Client: My target is elongation factor P from Sphingomonadales, possibly just one domain of it: MSRSALLASAALGMAATQSFPARAEMLDTMPKGQYQCALPGDAAGEAWHPVEGMNFKIINASSYKAPGGARGTYLLTGKAFVFTNGPFSNMRFERTGDNLLRKIEPDGKPGRILCARSAR

The starting design is a 93-residue minibinder: SEEQFKQNLIRLLAQIAFAPGVPRKEAESYIRNELGVDFDYKDFDLDGENDEPFYEFIDKNLSTSQVFSAVSHLADKFPDEFPAVKEVFEELQ

The two are predicted to dock like this:
């Protein structure tokens, strides 16, 4: 039987800026450099099998280049990576390490393709 | 923290501002005409690796509320081109 409506109303009426949510630490960037994408090998063969046409270069805090030099943008939210513009638009990955991405398939399940930043 | 929130908003703004063509031009127009900030894309290397001057300029010259307004406007204007930006913007709130 408390009357707290006045405090809530006063807070709304006095704020020149809104109180911002605690989730502001979600956004991050991938290390700049070349990423190579590959499938894991089996016990009888090579450790990794490169996936043609999926390599990319992270060029700055928002942008990438695809093979052939076409460019786009990416967004990293916690561990969720998505290409937001360009040739790979809407491809999604999970960040599994500082320099590692795992492809997420269109059904939302983790795939087998891994992308890793090469030395430089 | 509020500083981290502003930096995250600037990263969202960059998603649209670094996209060439109509989205980039609309971002420039909003910052100049609606926010009254003297911003010209030609002063920045948006197509190269040196993006720090862009981030420093936005941080210095726009308030958190102004960056919020720019992201909100641009995400609403380009919902089909940048659906992930709109999704993340809503999650930050």

Where does it sit?

Consultant: Mostly on the target's strands, around K57 to S63, R71 to T77 and V82 to R92, and on a loop stretch from S19 to T29. The binder uses helices 1, 3 and 5 and the loop before helix 3. Every structure and outcome here comes from computing and comparing complexes, and none is measured.

Client: Binder F68, in helix 4, has no steady target contact. How would you classify F68Y?

Consultant: Neutral, by prediction. Tyrosine makes no steady contact either, so its hydroxyl probably has nothing to offer here. The starting design remains the running best.

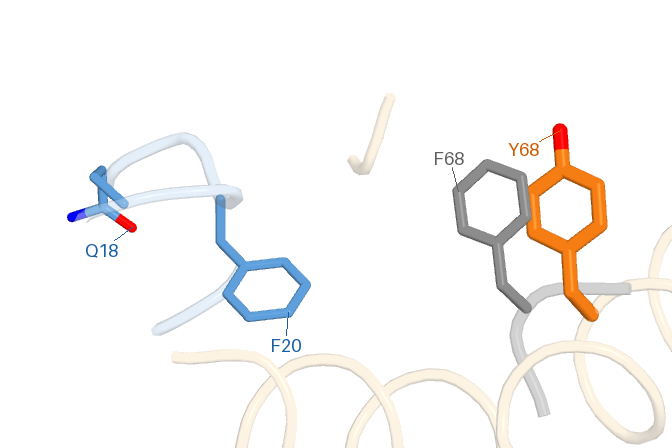
F68Y near target Q18 and F20, with the old side chain gray, the new one orange and target residues blue. Throughout, dashed lines are the polar contacts of just the one model drawn; the discussion ignores those that don't recur across predictions.

Client: Binder E87, in helix 5, forms a salt bridge with target R92. Is binding enhanced by E87D?

Consultant: No, predicted binding is essentially unaltered, and E87 stays. The shorter aspartate loses the bridge, which suggests that this pairing contributes little.

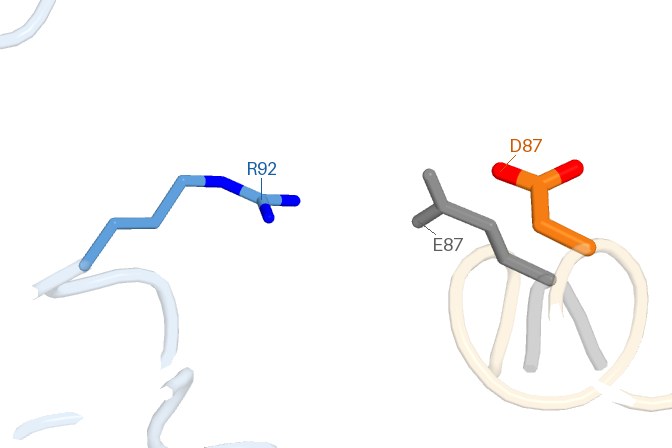
E87D with target R92.

Client: Binder L92, also in helix 5, only grazes target P21 and A24. Is L92F going to bind worse?

Consultant: No, it is predicted to bind better and becomes the running best. Phenylalanine rests against target A24 and L27, and binder E91 now meets target R23. The larger ring probably reaches nonpolar surface that leucine falls short of.

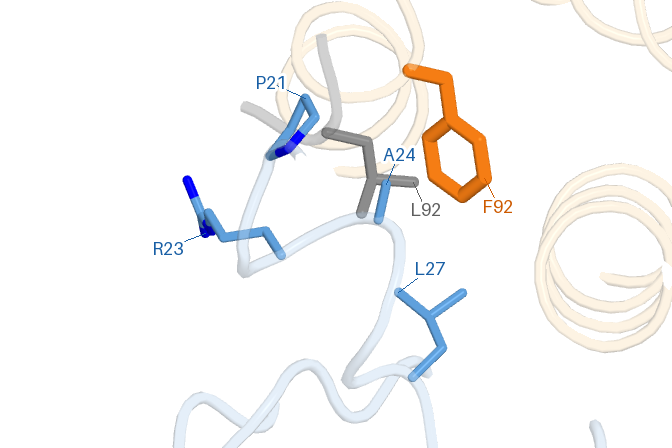
L92F with target P21, R23, A24 and L27.

Client: In the same helix, binder A84 lies against target V82. Is A84H a favourable change?

Consultant: Yes, favourable in the prediction, so it joins the running best. Histidine keeps V82, adds packing on target T84 and hydrogen-bonds to target N90 and R92. A ring that both packs and bonds seems to suit this partly polar patch. That apparently outweighs losing the E87 bridge and the contacts of binder F82 and V85 with target N85 and T84.

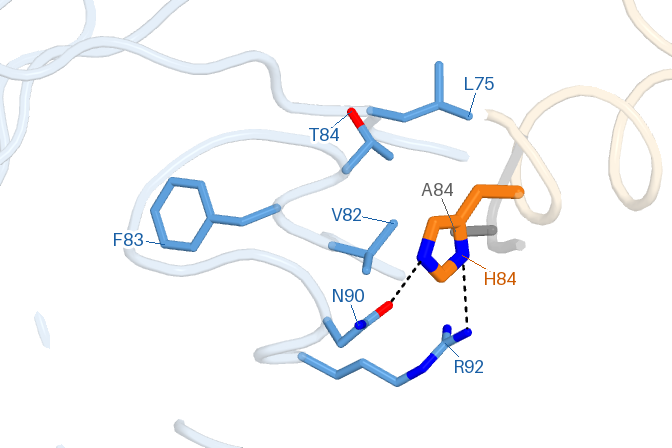
A84H with target L75, V82, F83, T84, N90 and R92.

Client: Binder D47, in the loop, hydrogen-bonds through its backbone to target R71. How does D47L classify?

Consultant: As affinity-reducing, by prediction. Leucine keeps that bond and even packs against R71, while binder R11 loses target L27 and other contacts form elsewhere. Perhaps aspartate's negative charge matters beside the arginine, or it helps shape the loop.

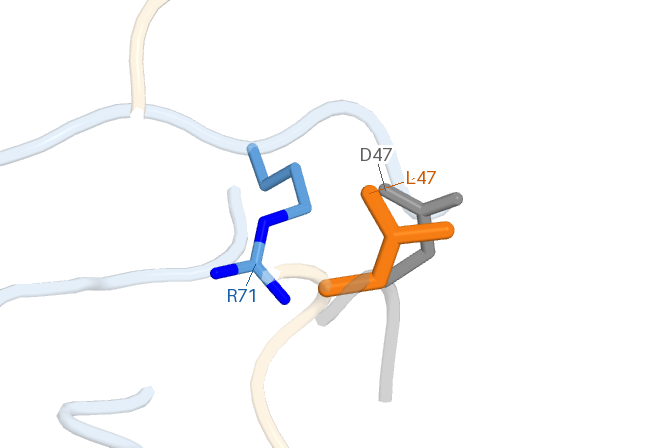
D47L with target R71.

Client: Does D47K, at that same backbone bond, enhance binding?

Consultant: No, predicted binding is diminished. Lysine hardly reaches target R71 and the bond goes, despite new contacts at the binder's N-terminus. Both replacements remove a negative charge near an arginine, which may be their shared cost. D47 stays.

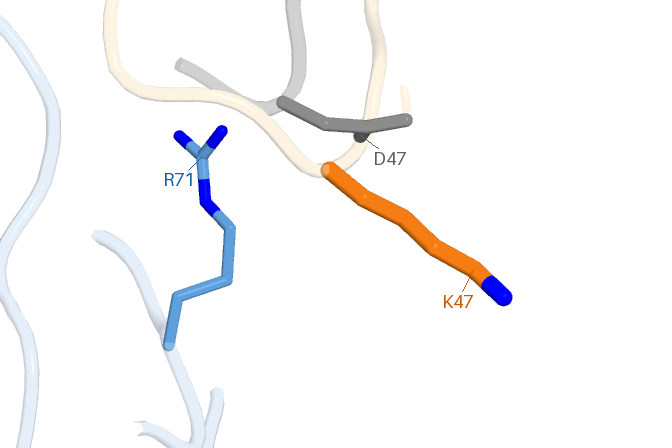
D47K with target R71.

Client: Binder N8, in helix 1, rests on target L27. Will N8D bind worse?

Consultant: No, better, as modelled, making it the running best. Aspartate still rests on L27, and binder Q15 gains packing against target T84. The shape is nearly the same, so charge may be responsible, but the contacts don't show how.

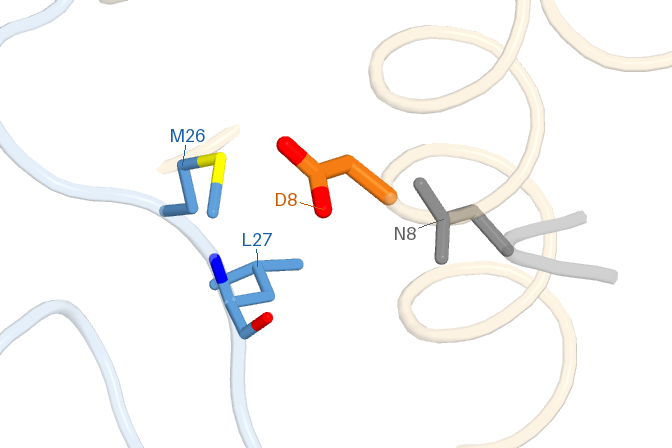
N8D with target M26 and L27.

Client: Nearby, binder R11 packs against target L27 and hydrogen-bonds to its backbone. Is R11Q favourable?

Consultant: Neither favourable nor harmful in the prediction, so R11 stays. Glutamine keeps the packing without the bond, and binder E49 gains a salt bridge to target K65. That bond to L27 looks dispensable.

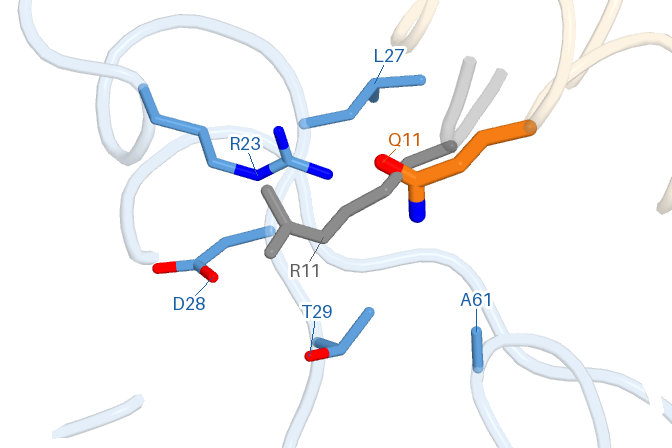
R11Q with target R23, L27, D28, T29 and A61.

Client: Binder D51, in helix 3, sits against target N60 and hydrogen-bonds to the backbone of target A61. How would you classify D51E?

Consultant: Strongly affinity-reducing, by prediction, and it is dropped. The variant has no reliable placement on the target. Since the charge is unchanged, one extra methylene probably spoils a close fit.

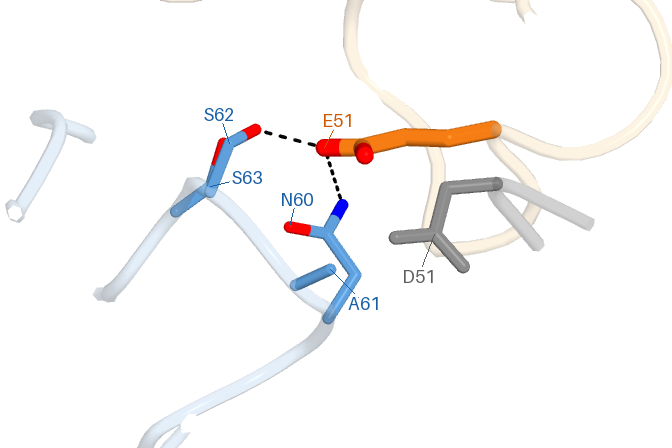
D51E with target N60, A61, S62 and S63.

Client: Binder L46, in the loop, also makes a backbone hydrogen bond to target R71. Does L46M enhance binding?

Consultant: No, computed binding is diminished, and L46 stays. Methionine only brushes R71, without the bond. Branched leucine may hold the backbone in position better than a flexible chain does.

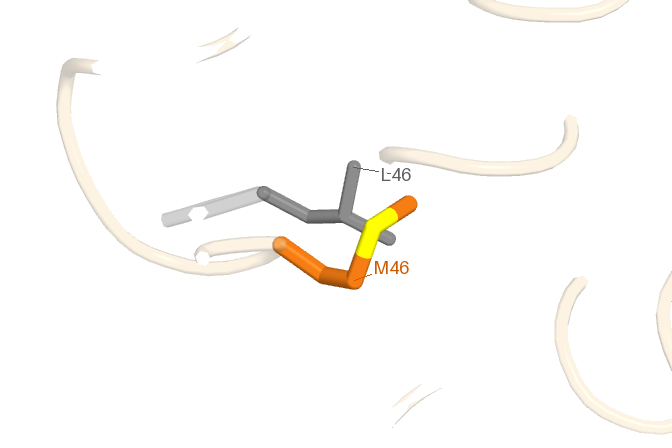
L46M, with no target residue close enough to be drawn.

Client: In that loop, binder E49 forms a salt bridge with target K57 and lies against target I59. Is E49K going to bind worse?

Consultant: Yes, far worse in the prediction, so E49 stays. No dependable binding arrangement emerges. Reversing the charge beside K57 likely turns attraction into repulsion.

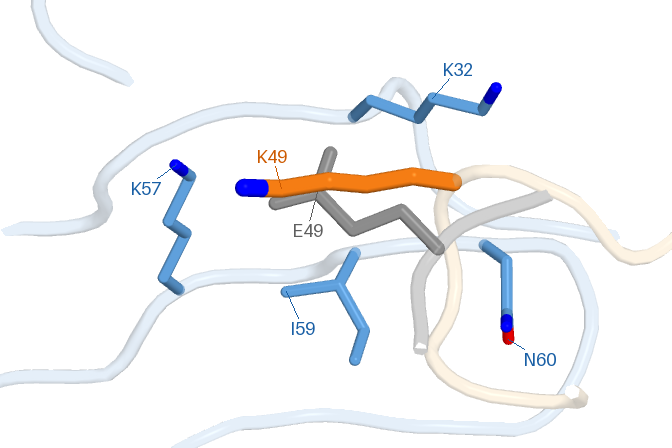
E49K laid onto the earlier design's pose, with target K32, K57, I59 and N60.

Client: Binder Q15, in helix 1, hydrogen-bonds to target T84 and the backbone of target Y74, and packs against target L75 and T84. Is Q15F favourable?

Consultant: No, it is predicted to be very unfavourable and is set aside. The complex is too uncertain to read contacts from. Phenylalanine can make neither hydrogen bond, and its ring is probably too bulky here.

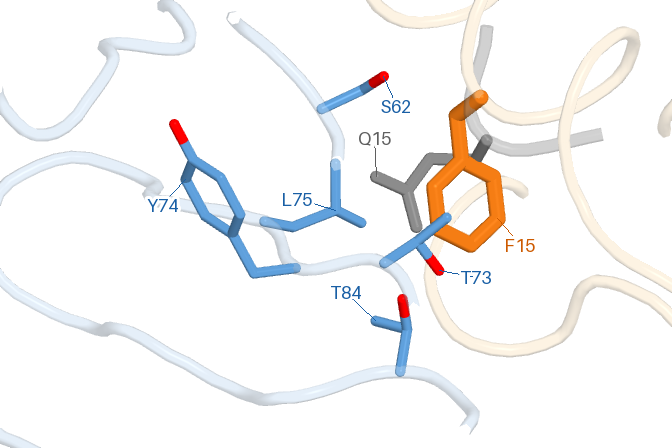
Q15F with target S62, T73, Y74, L75 and T84.

Client: Back to binder D51, with its packing on target N60 and bond to target A61. How does D51I classify?

Consultant: As strongly affinity-reducing, by prediction. Isoleucine packs against both residues, and binder Y55 gains a hydrogen bond to target S62, but the bond to A61 is gone. Nonpolar contact seems a poor substitute for it, and D51 stays.

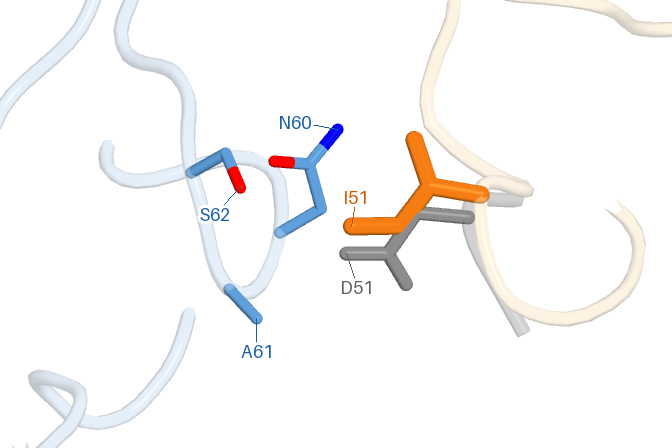
D51I with target N60, A61 and S62.

Client: Binder Q15 engages target Y74, L75 and T84, while binder Y55, in helix 3, leans on target A61. Is binding enhanced by Q15N and Y55N together?

Consultant: Yes, predicted binding is enhanced, and this is the new running best. N15 keeps all of glutamine's contacts, while N55 has no steady one. Binder R11 moves its hydrogen bond from the backbone of target L27 to that of A61, the E87 bridge returns, and binder V88 meets L27. Smaller side chains may let the binder settle closer, but neither change can be credited alone.

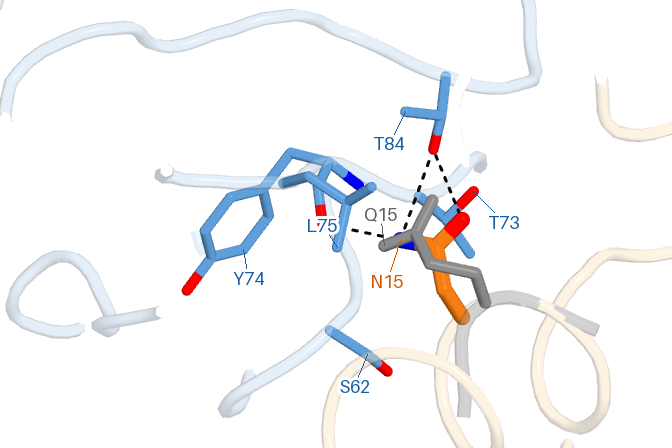
Q15N with target S62, T73, Y74, L75 and T84.

Client: Binder D51 still sits on target N60 and bonds to the A61 backbone. Will D51H bind worse?

Consultant: Yes, far worse, as computed, so D51 stays. Histidine packs and hydrogen-bonds with N60, and binder N15 gains a bond to target T73, yet the A61 bond is lost. With glutamate and isoleucine also faring badly, the position seems to need aspartate's short reach and hydrogen-bond acceptor together.

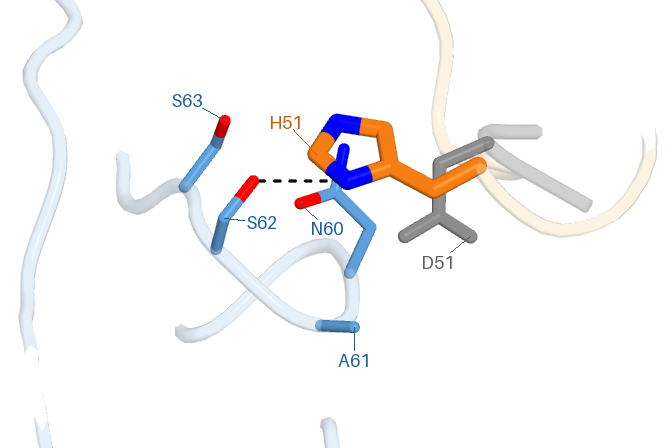
D51H with target N60, A61, S62 and S63.

Client: At the N-terminus, binder S1 just skims target S19 and F20. Is S1M favourable?

Consultant: No, the prediction is unfavourable, and S1 stays. Methionine has no steady target contact, and so small a difference in contacts doesn't explain the drop.

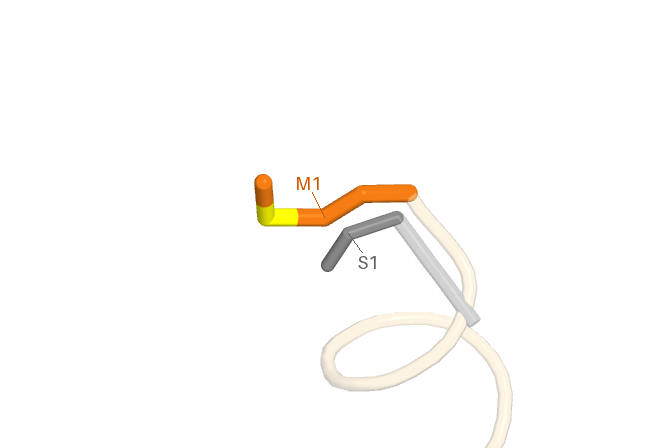
S1M, with the old binder laid onto the new pose and no target residue close enough to be drawn.

Client: Binder A14, in helix 1, is in faint contact with target S62. How would you classify A14L?

Consultant: Strongly affinity-reducing in the prediction, so A14 stays. Leucine still only grazes S62. Binder N15 gains a bond to target T73, but binder R11 and G48 lose their bonds to target A61 and N60, and V88 leaves target L27. The added bulk may nudge the binder out of position.

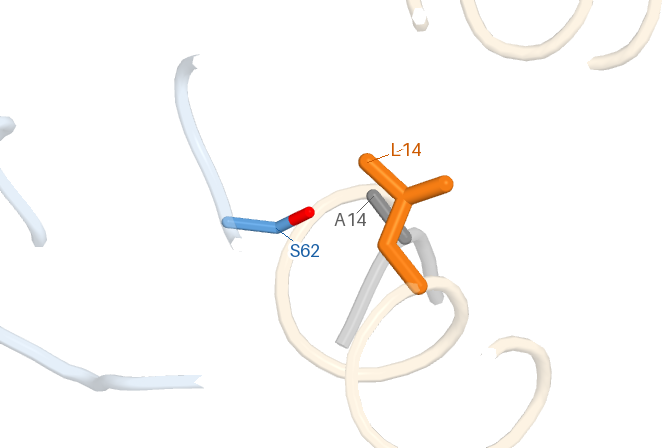
A14L with target S62.

Client: Returning to binder S1 and its light touch on target S19 and F20, does S1N enhance binding?

Consultant: No, predicted binding is essentially unaltered, and serine stays. Asparagine has no steady contact, and binder G48 loses its bond to target N60 at no evident cost. Losing serine's touch is therefore unlikely to explain the methionine result.

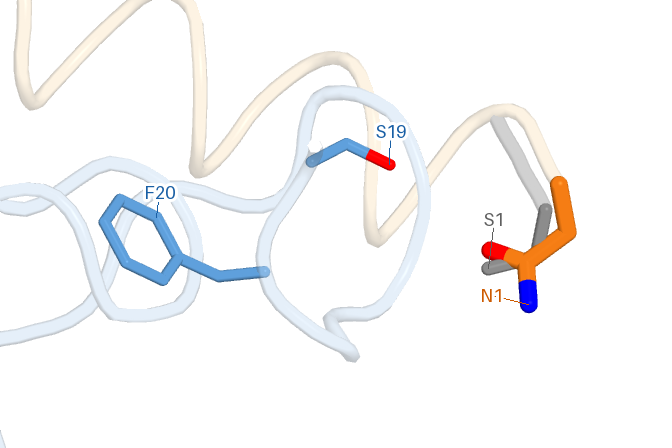
S1N with target S19 and F20.

Client: Binder Q93, at the C-terminus, has no steady target contact. Is Q93E going to bind worse?

Consultant: No, about equally, by prediction, so Q93 stays. Glutamate also stays clear of the target, and a new salt bridge between binder E91 and target R23 brings no evident gain.

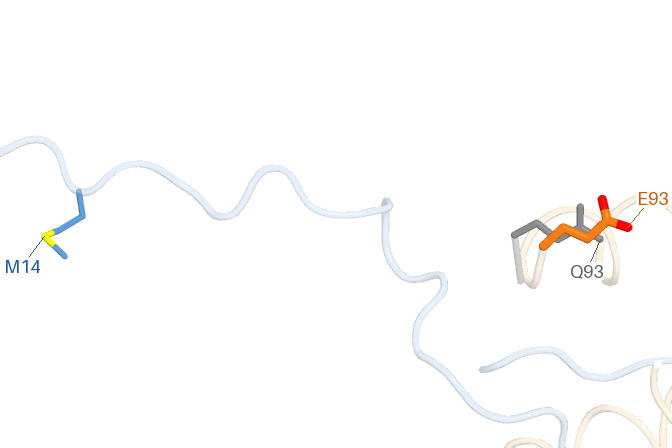
Q93E with target M14.

Client: Which design is best overall?

Consultant: The one carrying N8D, Q15N, Y55N, A84H and L92F. It is predicted to bind far better than the start, with a confidently modelled interface: SEEQFKQDLIRLLANIAFAPGVPRKEAESYIRNELGVDFDYKDFDLDGENDEPFNEFIDKNLSTSQVFSAVSHLADKFPDEFPHVKEVFEEFQ

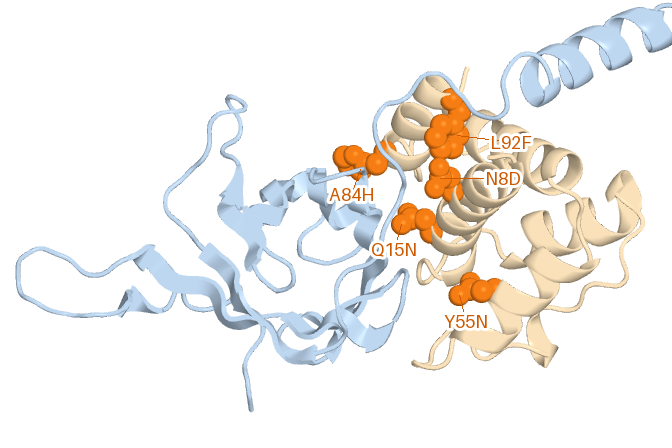
The final complex, with the target pale blue, the binder pale orange and side chains that differ from the start as orange spheres.

Client: So what does this target want from a binder?

Consultant: The predictions favor an acidic stretch facing target K57 to A61 and R71: aspartate at binder 51 to bond with the A61 backbone, glutamate at 49, and leucine and aspartate at 46 and 47, whose backbones engage R71.

In helix 1, they favor aspartate at 8 beside target M26 and L27, alanine at 14, and an amide at 15 bonding to target Y74 and T84, with asparagine assessed only alongside N55. In helix 5, they favor histidine at 84 for target V82, T84, N90 and R92, and phenylalanine at 92 against the target loop around R23.

They disfavor bulk at binder 14 and 15, positive charge at 47 and 49, leucine at 47, methionine at 1 or 46, and every replacement tried at 51. Salt bridges from binder 87 and 91 appear to matter little, and extra contacts alone do not ensure better predicted binding.